# Fitting a nanobody to a universal stress protein

This site on a universal stress protein poses a chemical problem: acidic side chains and exposed backbone sit beside small hydrophobic patches. A binder must satisfy the polar groups while covering the nonpolar ones. All structures and binding outcomes here are computed, not measured.

Target: MYTILAPLDNDVDRATNQREFISELPSDPADVRIVLTHILEAAEREAPESMQRPDRVQTVKDVKADLEAEGYDVDVVEASTPPAEGILDLTNEVDSDLVVMGGRKRSPAGKALFGSVTQSVILDSEVPVVVAGDESRE

Starting nanobody: QVQLAESGGGLVQPGGSLRLSCSASGGDFTDYTMGWYRQAPGKQRELVASITSSSVGYTNYADSVKGRFTISRDNVEKRVYLEMNNLKPEDTAVYYCNANDSDDNYWGQGTQVTVSS

Structure prediction before any mutation:
């Protein structure tokens, strides 16, 4: 059983890129376990606890439904804050083999290509990290 | 380092309408969830409406404004709007534009909306 952790933010395009990467893996969905979590935005971290639960987040709900329709076993798990540390801790807690992050569509003109959460996960992860880009376009 | 500027506030009678506008400069506008928050005297600031980043954004509304208020964004002009219809005295507040993601949290200066009976 191969376990993939896919942290999702609120951006539909990034979440779609992550789902498409998983859907196009050359593996039987029955051999793969998907764990979804939510990357809290700054305003969400300041909101009441009920607004912070990942199973209430629209991108998480949509990706879960789509992957389950394709035959994947999908769990939704809350990560602790701050987000990068929470993702890294969750990687160990669920015994993840791979982390799939959403890519950032930014200009390469001297700007970082990743947000600070993704960059921290890339630097500190003990398992492989994929940054899923826009596969349909490239 | 996104800078936000609200406009369109004012005094309106109950049942009236206003359209708030927020212009954004600096940063990558399309990376942020945009939102409108409001703060009435003696109350905590509360979410009114938000619209997520992306080409197809999700909207979220406070229960007290559903069906009356509409948020939208224009990623080309880097503006976010709040159409407010059927205004009530309890909608009286300072309305703030917000832009945020996992790292950043930017606020405008606020625009006063007063609904007087």
């Amino acid at each position: 059983m191969y376990t993939i952790l896919a942290p999702l933010d609120n951006d539909v395009d990034r979440a779609t890129n992550q789902r498409e990467f998983i859907s196009e893996l050359p593996s039987d969905p029955a051999d793969v376990r998907i764990v979804l979590t939510h990357i809290l935005e700054a305003a969400e971290r300041e909101a009441p606890e009920s607004m912070q639960r990942p199973d209430r987040v629209q991108t998480v709900k949509d990706v879960k439904a789509d992957l389950e329709a394709e035959g994947y076993d999908v769990d939704v798990v809350e990560a602790s804050t701050p987000p990068a540390e929470g993702i890294l801790d969750l990687t160990n807690e669920v015994d993840s083999d791979l982390v799939v992050m959403g890519g950032r569509k930014r200009s390469p003109a001297g700007k970082a290509l990743f947000g600070s959460v993704t960059q921290s996960v890339i630097l500190d992860s003990e398992v492989p990290v994929v940054v899923a880009g826009d596969e349909s376009r490239e | 380092q996104v800078q936000l500027a609200e406009s369109g506030g004012g005094l309106v009678q109950p049942g009236g309408s206003l359209r708030l506008s927020c212009s954004a400069s600096g940063g990558d506008f399309t990376d942020y969830t945009m939102g409108w928050y409001r703060q009435a005297p003696g109350k905590q600031r509360e979410l009114v409406a938000s619209i997520t980043s992306s080409s197809v954004g999700y909207t979220n509304y406070a229960d007290s404004v559903k069906g009356r208020f509409t948020i939208s964004r224009d990623n080309v002009e880097k503006r976010v709007y709040l159409e407010m219809n059927n205004l009530k005295p309890e909608d009286t507040a300072v309305y703030y534009c917000n832009a945020n993601d996992s790292d950043d949290n930017y606020w405008g200066q606020g625009t006063q909306v007063t609904v007087s009976s």

Numbering is sequential along each chain. Changes are always to the binder and are made on the current lead, initially the starting nanobody.

## CDR3 and the target's A42–E46 stretch

Problem: If the binder carries N100Y/D103H/D104M, does predicted binding get stronger?

Solution: No, it weakens sharply, and no reliable pose emerges. In the lead, N100 hydrogen-bonds to the target's A43 backbone and D103 to its S116, while D104 grazes A42. Larger side chains may crowd these contacts.

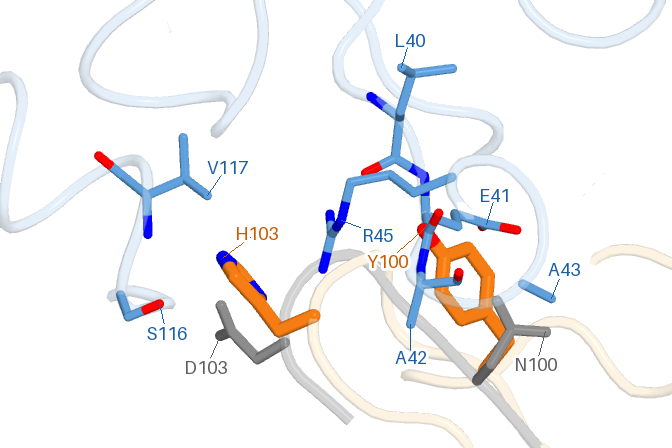
D103H and N100Y overlaid on the earlier pose near A43 and S116, with old side chains gray, new ones orange and target residues blue. In every panel, a dashed line is a polar contact in that particular model; the text follows the consensus of the predictions, so the two can differ.

Problem: Evaluate S54R/N100S/S102L: better, worse or equivalent?

Solution: Predicted better, making this the current lead. The smaller S100 hydrogen-bonds to the target's A42 backbone as well as A43. L102 keeps the backbone bond to R45 and adds packing against I39, E41 and V117. R54 gives up serine's packing against D11 and V12, so the gain probably comes from CDR3.

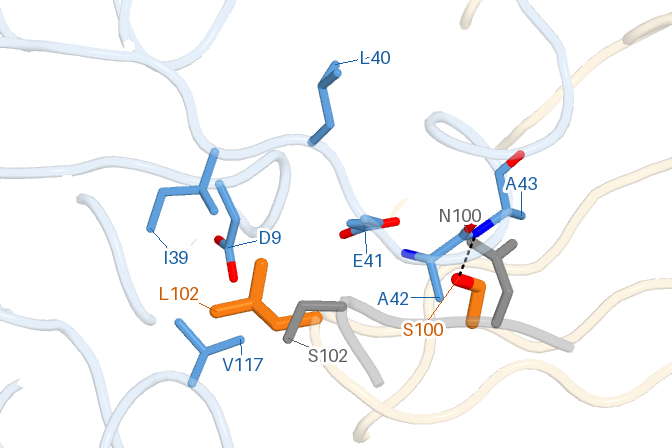
S102L and N100S beside target I39, A42, A43 and V117.

Problem: Following V56I/L102V/N105L, how does the binder compare with the current lead?

Solution: It is predicted to bind comparably, and the lead stands. I56, like valine, only brushes the target's V12. V102 still covers I39 and V117, while L105 keeps contact with A43 but loses asparagine's hydrogen bond to E46.

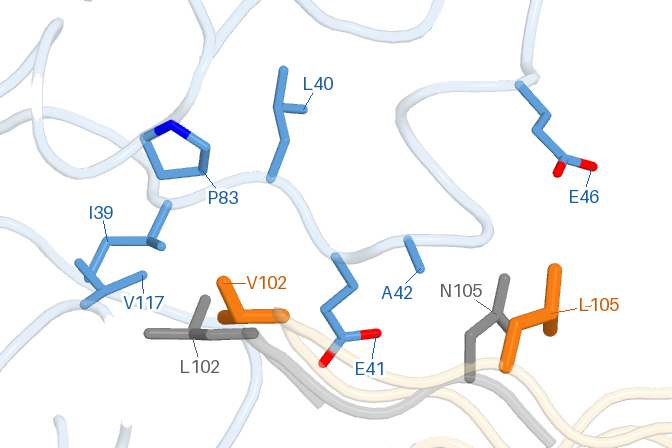
L102V and N105L beside target I39, E46 and V117.

## CDR2 and the neighbouring loops

Problem: If Y58L/D104S/N105G is the only difference from the current lead, does binding remain the same?

Solution: No, the prediction falls steeply. L58 still meets the target's V12 and Q58 but has no hydroxyl for D62. G105 loses A43 packing and the E46 bond, and S104 remains peripheral. The losses at 58 and 105 are the likely causes.

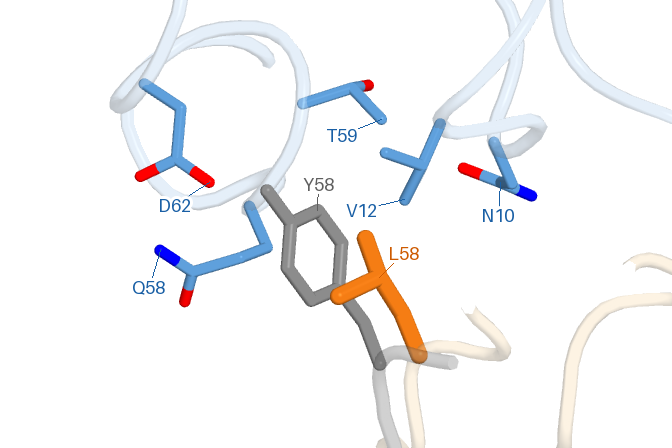
Y58L beside target V12, Q58 and D62.

Problem: Would D31E/D101P/D103E strengthen binding?

Solution: No, predicted binding is far weaker, with no dependable pose. D31 only skims the target's R14, but D101 pairs backbone to backbone with A42, which proline could disrupt. Glutamate may overreach D103's bonds to S116 and V117.

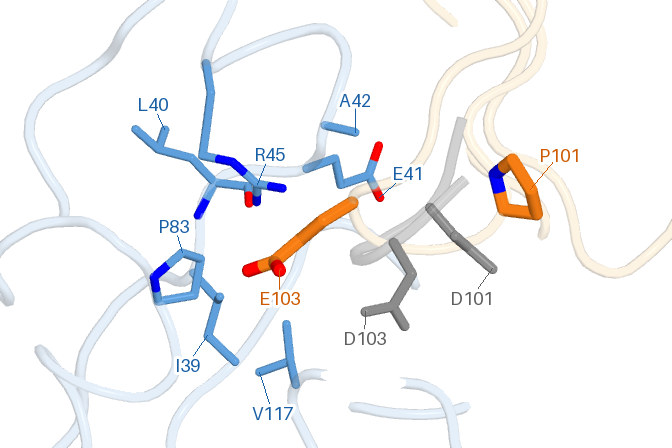
D103E and D101P overlaid on the earlier pose near target A42 and V117.

Problem: Is T33N/D101K/D103M better, worse or equivalent?

Solution: Much worse in the prediction, and its placement is uncertain. T33's hydrogen bond to the target's E41 is at risk, lysine reverses the charge at 101, and methionine cannot reproduce D103's polar bonds.

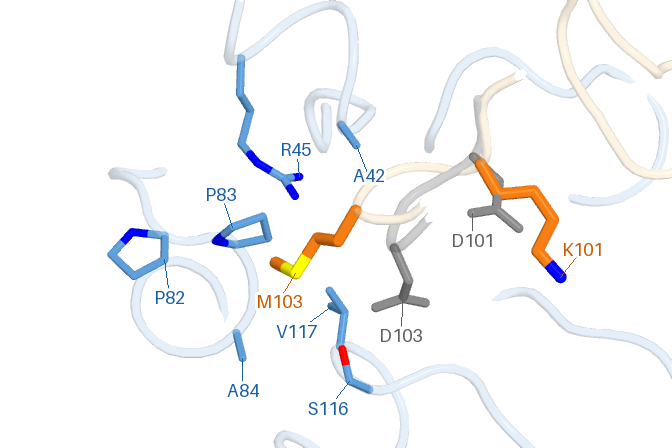
D103M and D101K overlaid on the earlier pose near target A42, S116 and V117.

Problem: How does S53T/S55Y/L102A compare with the current lead?

Solution: It is predicted to bind far worse. T53 preserves the hydrogen bond to the target's D11, but Y55 loses serine's bond to D13 and finds no steady partner. A102 keeps its backbone bond to R45 but sheds leucine's packing. The losses may compound.

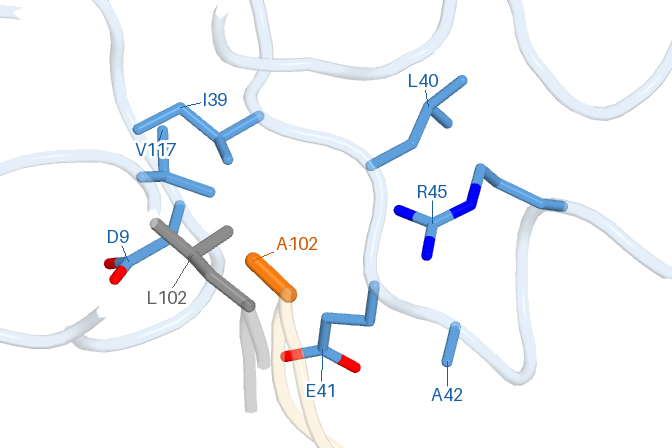
L102A beside target I39, E41 and V117.

Problem: With Y58T/S100W/D101T, does binding remain the same?

Solution: No, predicted binding plunges and the pose is unresolved. Threonine is probably too short to replace Y58 at the target's D62, and tryptophan too bulky for S100's place against A42 and A43.

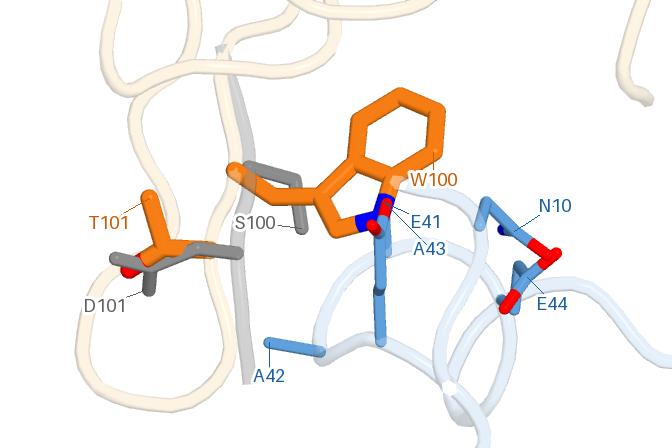
S100W and D101T overlaid on the earlier pose near target A42 and A43.

Problem: Does carrying S55H/Y58R/D103T strengthen binding?

Solution: No, the prediction is much weaker and offers no trustworthy pose. The replaced residues hydrogen-bond to the target's D13, D62 and S116, respectively. Arginine might seem suited to D62, but charge alone evidently does not rescue this combination.

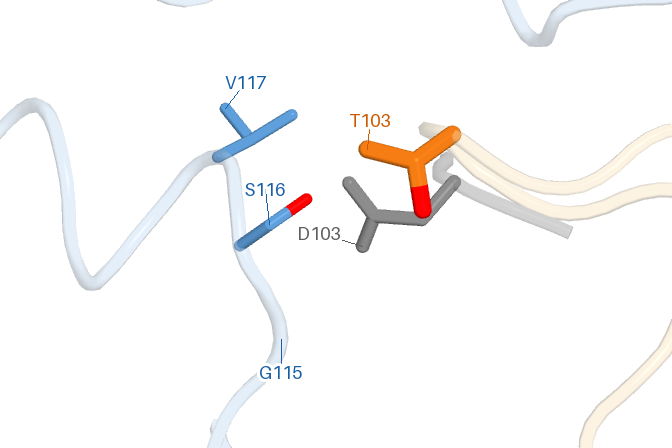
D103T beside target G115, S116 and V117.

Problem: Evaluate Y58K/S100D/L102R against the current lead.

Solution: A far worse predicted binder, without a settled pose. Lysine and arginine bring charge where Y58 and L102 cover the target's hydrophobic V12, I39 and V117. D100 may also be repelled by nearby E41.

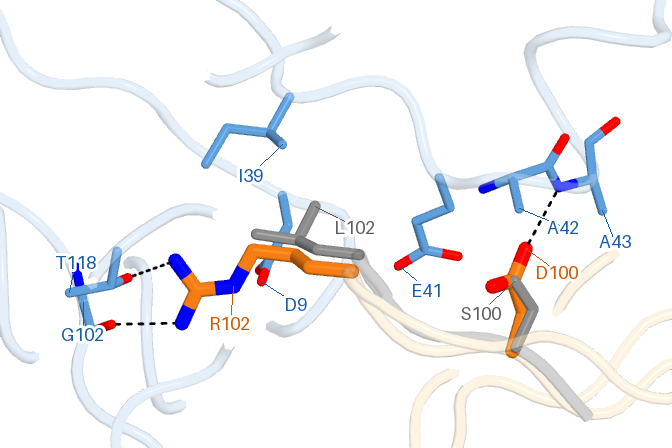
L102R and S100D beside target I39, E41 and A43.

Problem: Following S53A/S55H/N105K, how does binding compare?

Solution: It is predicted to be much poorer, and no convincing pose forms. Alanine removes the hydroxyl that bonds to the target's D11, histidine may not fit at D13, and lysine replaces N105's contacts with A42, A43 and E46. Their separate costs are unknown.

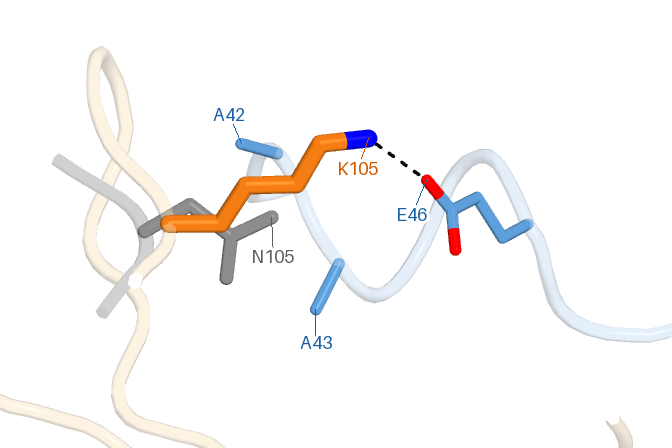
N105K beside target A42, A43 and E46.

## The target's D11–D13 turn and its flanking contacts

Problem: If R54G/L102V/N105L is the only difference, does binding remain the same?

Solution: No, predicted binding rises greatly, and this becomes the current lead. Where R54 only brushed the target's D13, G54 makes a backbone hydrogen bond to D11, and S55 regains its backbone bond to D13. V102 and L105 pack as in the neutral V56I/L102V/N105L design. That comparison points to glycine, whose flexibility may let the loop settle closer.

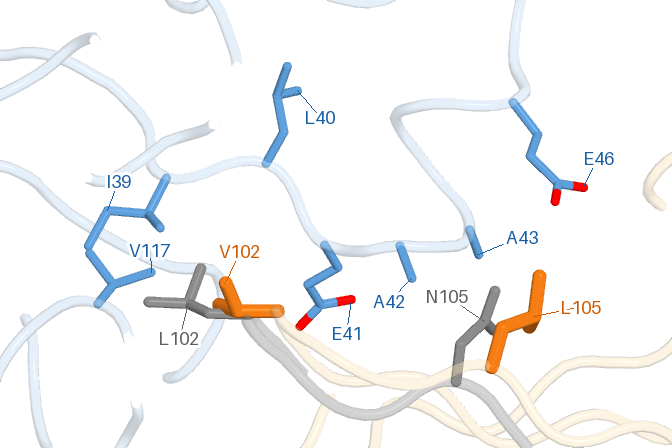
L102V and N105L beside target I39, A43 and V117.

Problem: Would S55P/Y58F/D104N strengthen binding?

Solution: No, it is predicted to weaken. P55 rests on the target's D13 but, lacking a hydroxyl and backbone NH, loses serine's hydrogen bonds. G54's bond to D11 goes too. F58 retains the ring's packing but not the D62 bond, while N104 stays marginal. Packing alone seems insufficient here.

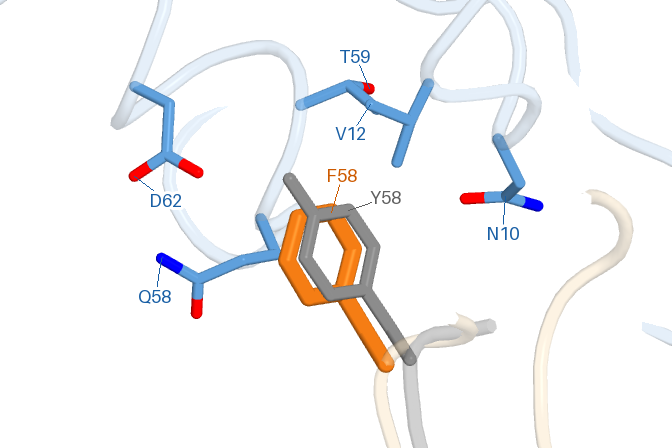
Y58F beside target V12, Q58, T59 and D62.

Problem: Is T33S/T52I/Y58L better, worse or equivalent?

Solution: Predicted worse. S33 still bonds to the target's E41 and I52 still meets N10, but the pose shifts and L58 has no steady contact. New packing elsewhere apparently cannot repay the loss of tyrosine's interactions.

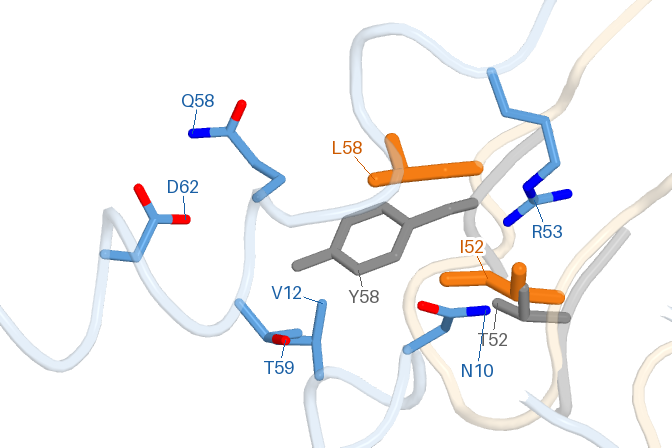
Y58L and T52I beside target N10, V12 and D62.

Problem: How does S53A/G54A/V56S compare with the current lead?

Solution: It is predicted to bind much worse. Both alanines lose the earlier hydrogen bonds to the target's D11, and S55 switches from D13 to D11. S56 gains packing against V12, which seems poor compensation for the disrupted network.

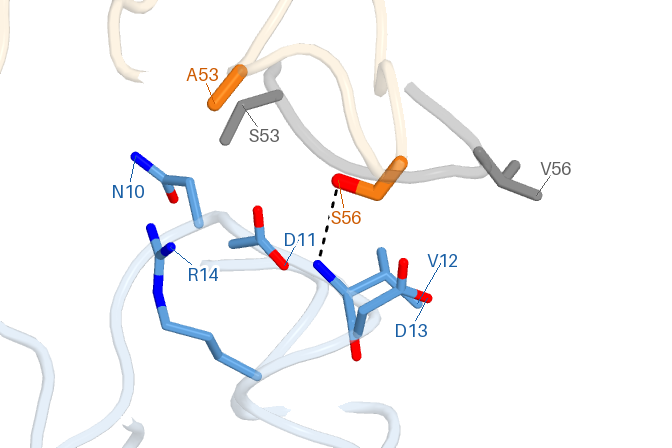
S53A and V56S beside target D11, V12 and D13.

Problem: With S53K/V102A/D104S, does binding remain the same?

Solution: Yes, predicted binding is about the same, so the lead stays. K53 trades serine's D11 hydrogen bond for salt bridges to the target's D9 and E41, though it nears the like-charged R14. These bridges may offset the lost packing at 102 and the lost backbone bonds of G54 and S55. S104 remains peripheral.

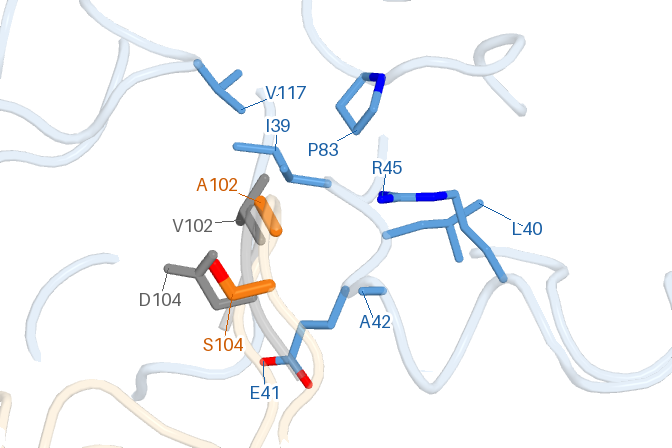
V102A and D104S beside target I39, A42 and V117.

Problem: Does carrying G54N/S55Y/L105W strengthen binding?

Solution: No, predicted binding drops heavily, leaving no credible pose. Larger side chains may crowd the target's D11 and D13, where G54 and S55 bond, or A43, where L105 rests.

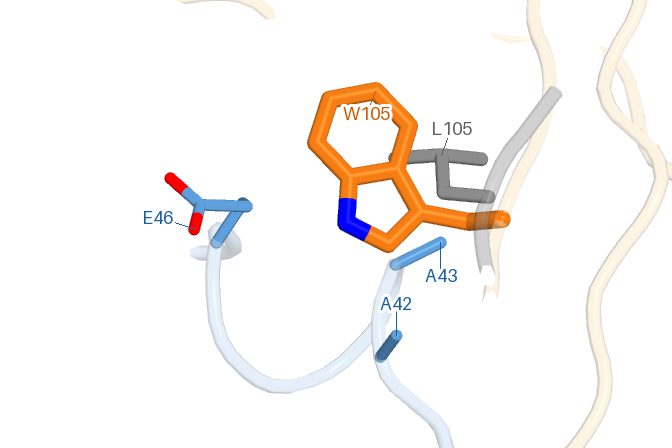
L105W beside target A42, A43 and E46.

## The whole interface

The best design carries S54G/N100S/S102V/N105L. It is predicted to bind far better than the start, with a confidently modelled interface.

Final nanobody: QVQLAESGGGLVQPGGSLRLSCSASGGDFTDYTMGWYRQAPGKQRELVASITSGSVGYTNYADSVKGRFTISRDNVEKRVYLEMNNLKPEDTAVYYCNASDVDDLYWGQGTQVTVSS

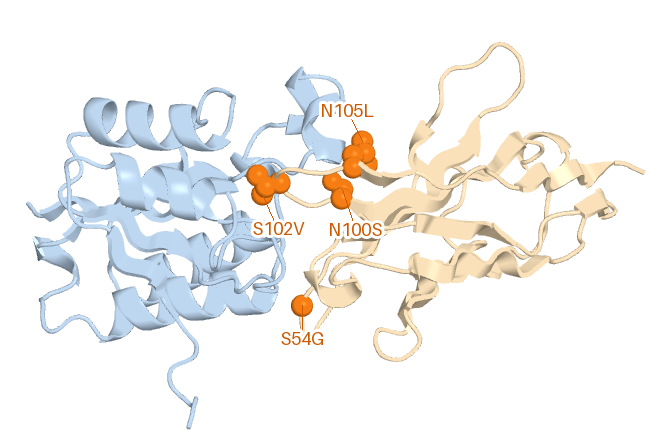
The final complex, with the target pale blue, the binder pale orange and side chains that differ from the start as orange spheres.

Because changes come in groups, preferences at single positions are inferences. In CDR2, the predictions favor a compact S53, G54 and S55 loop that hydrogen-bonds to the target's D11 and D13, although lysine at 53 appears tolerated. They also favor Y58, with its ring against the target's V12, Q58 and T59 and its hydroxyl on D62. In CDR1, a small hydroxyl side chain at 33 suits the target's E41.

In CDR3, they favor a small polar S100 against the target's A42 and A43, D101 pairing with the A42 backbone, and D103 bonding to S116. Valine or leucine at 102 covers I39 and V117, and leucine or asparagine at 105 rests against A43. Position 104 makes little contact.

The predictions argue against bulky residues at 55 and 100, arginine at 54, and replacing Y58, D101 or D103. Above all, they favor keeping the hydrogen bonds at the target's acidic patches, with modest hydrophobic packing alongside.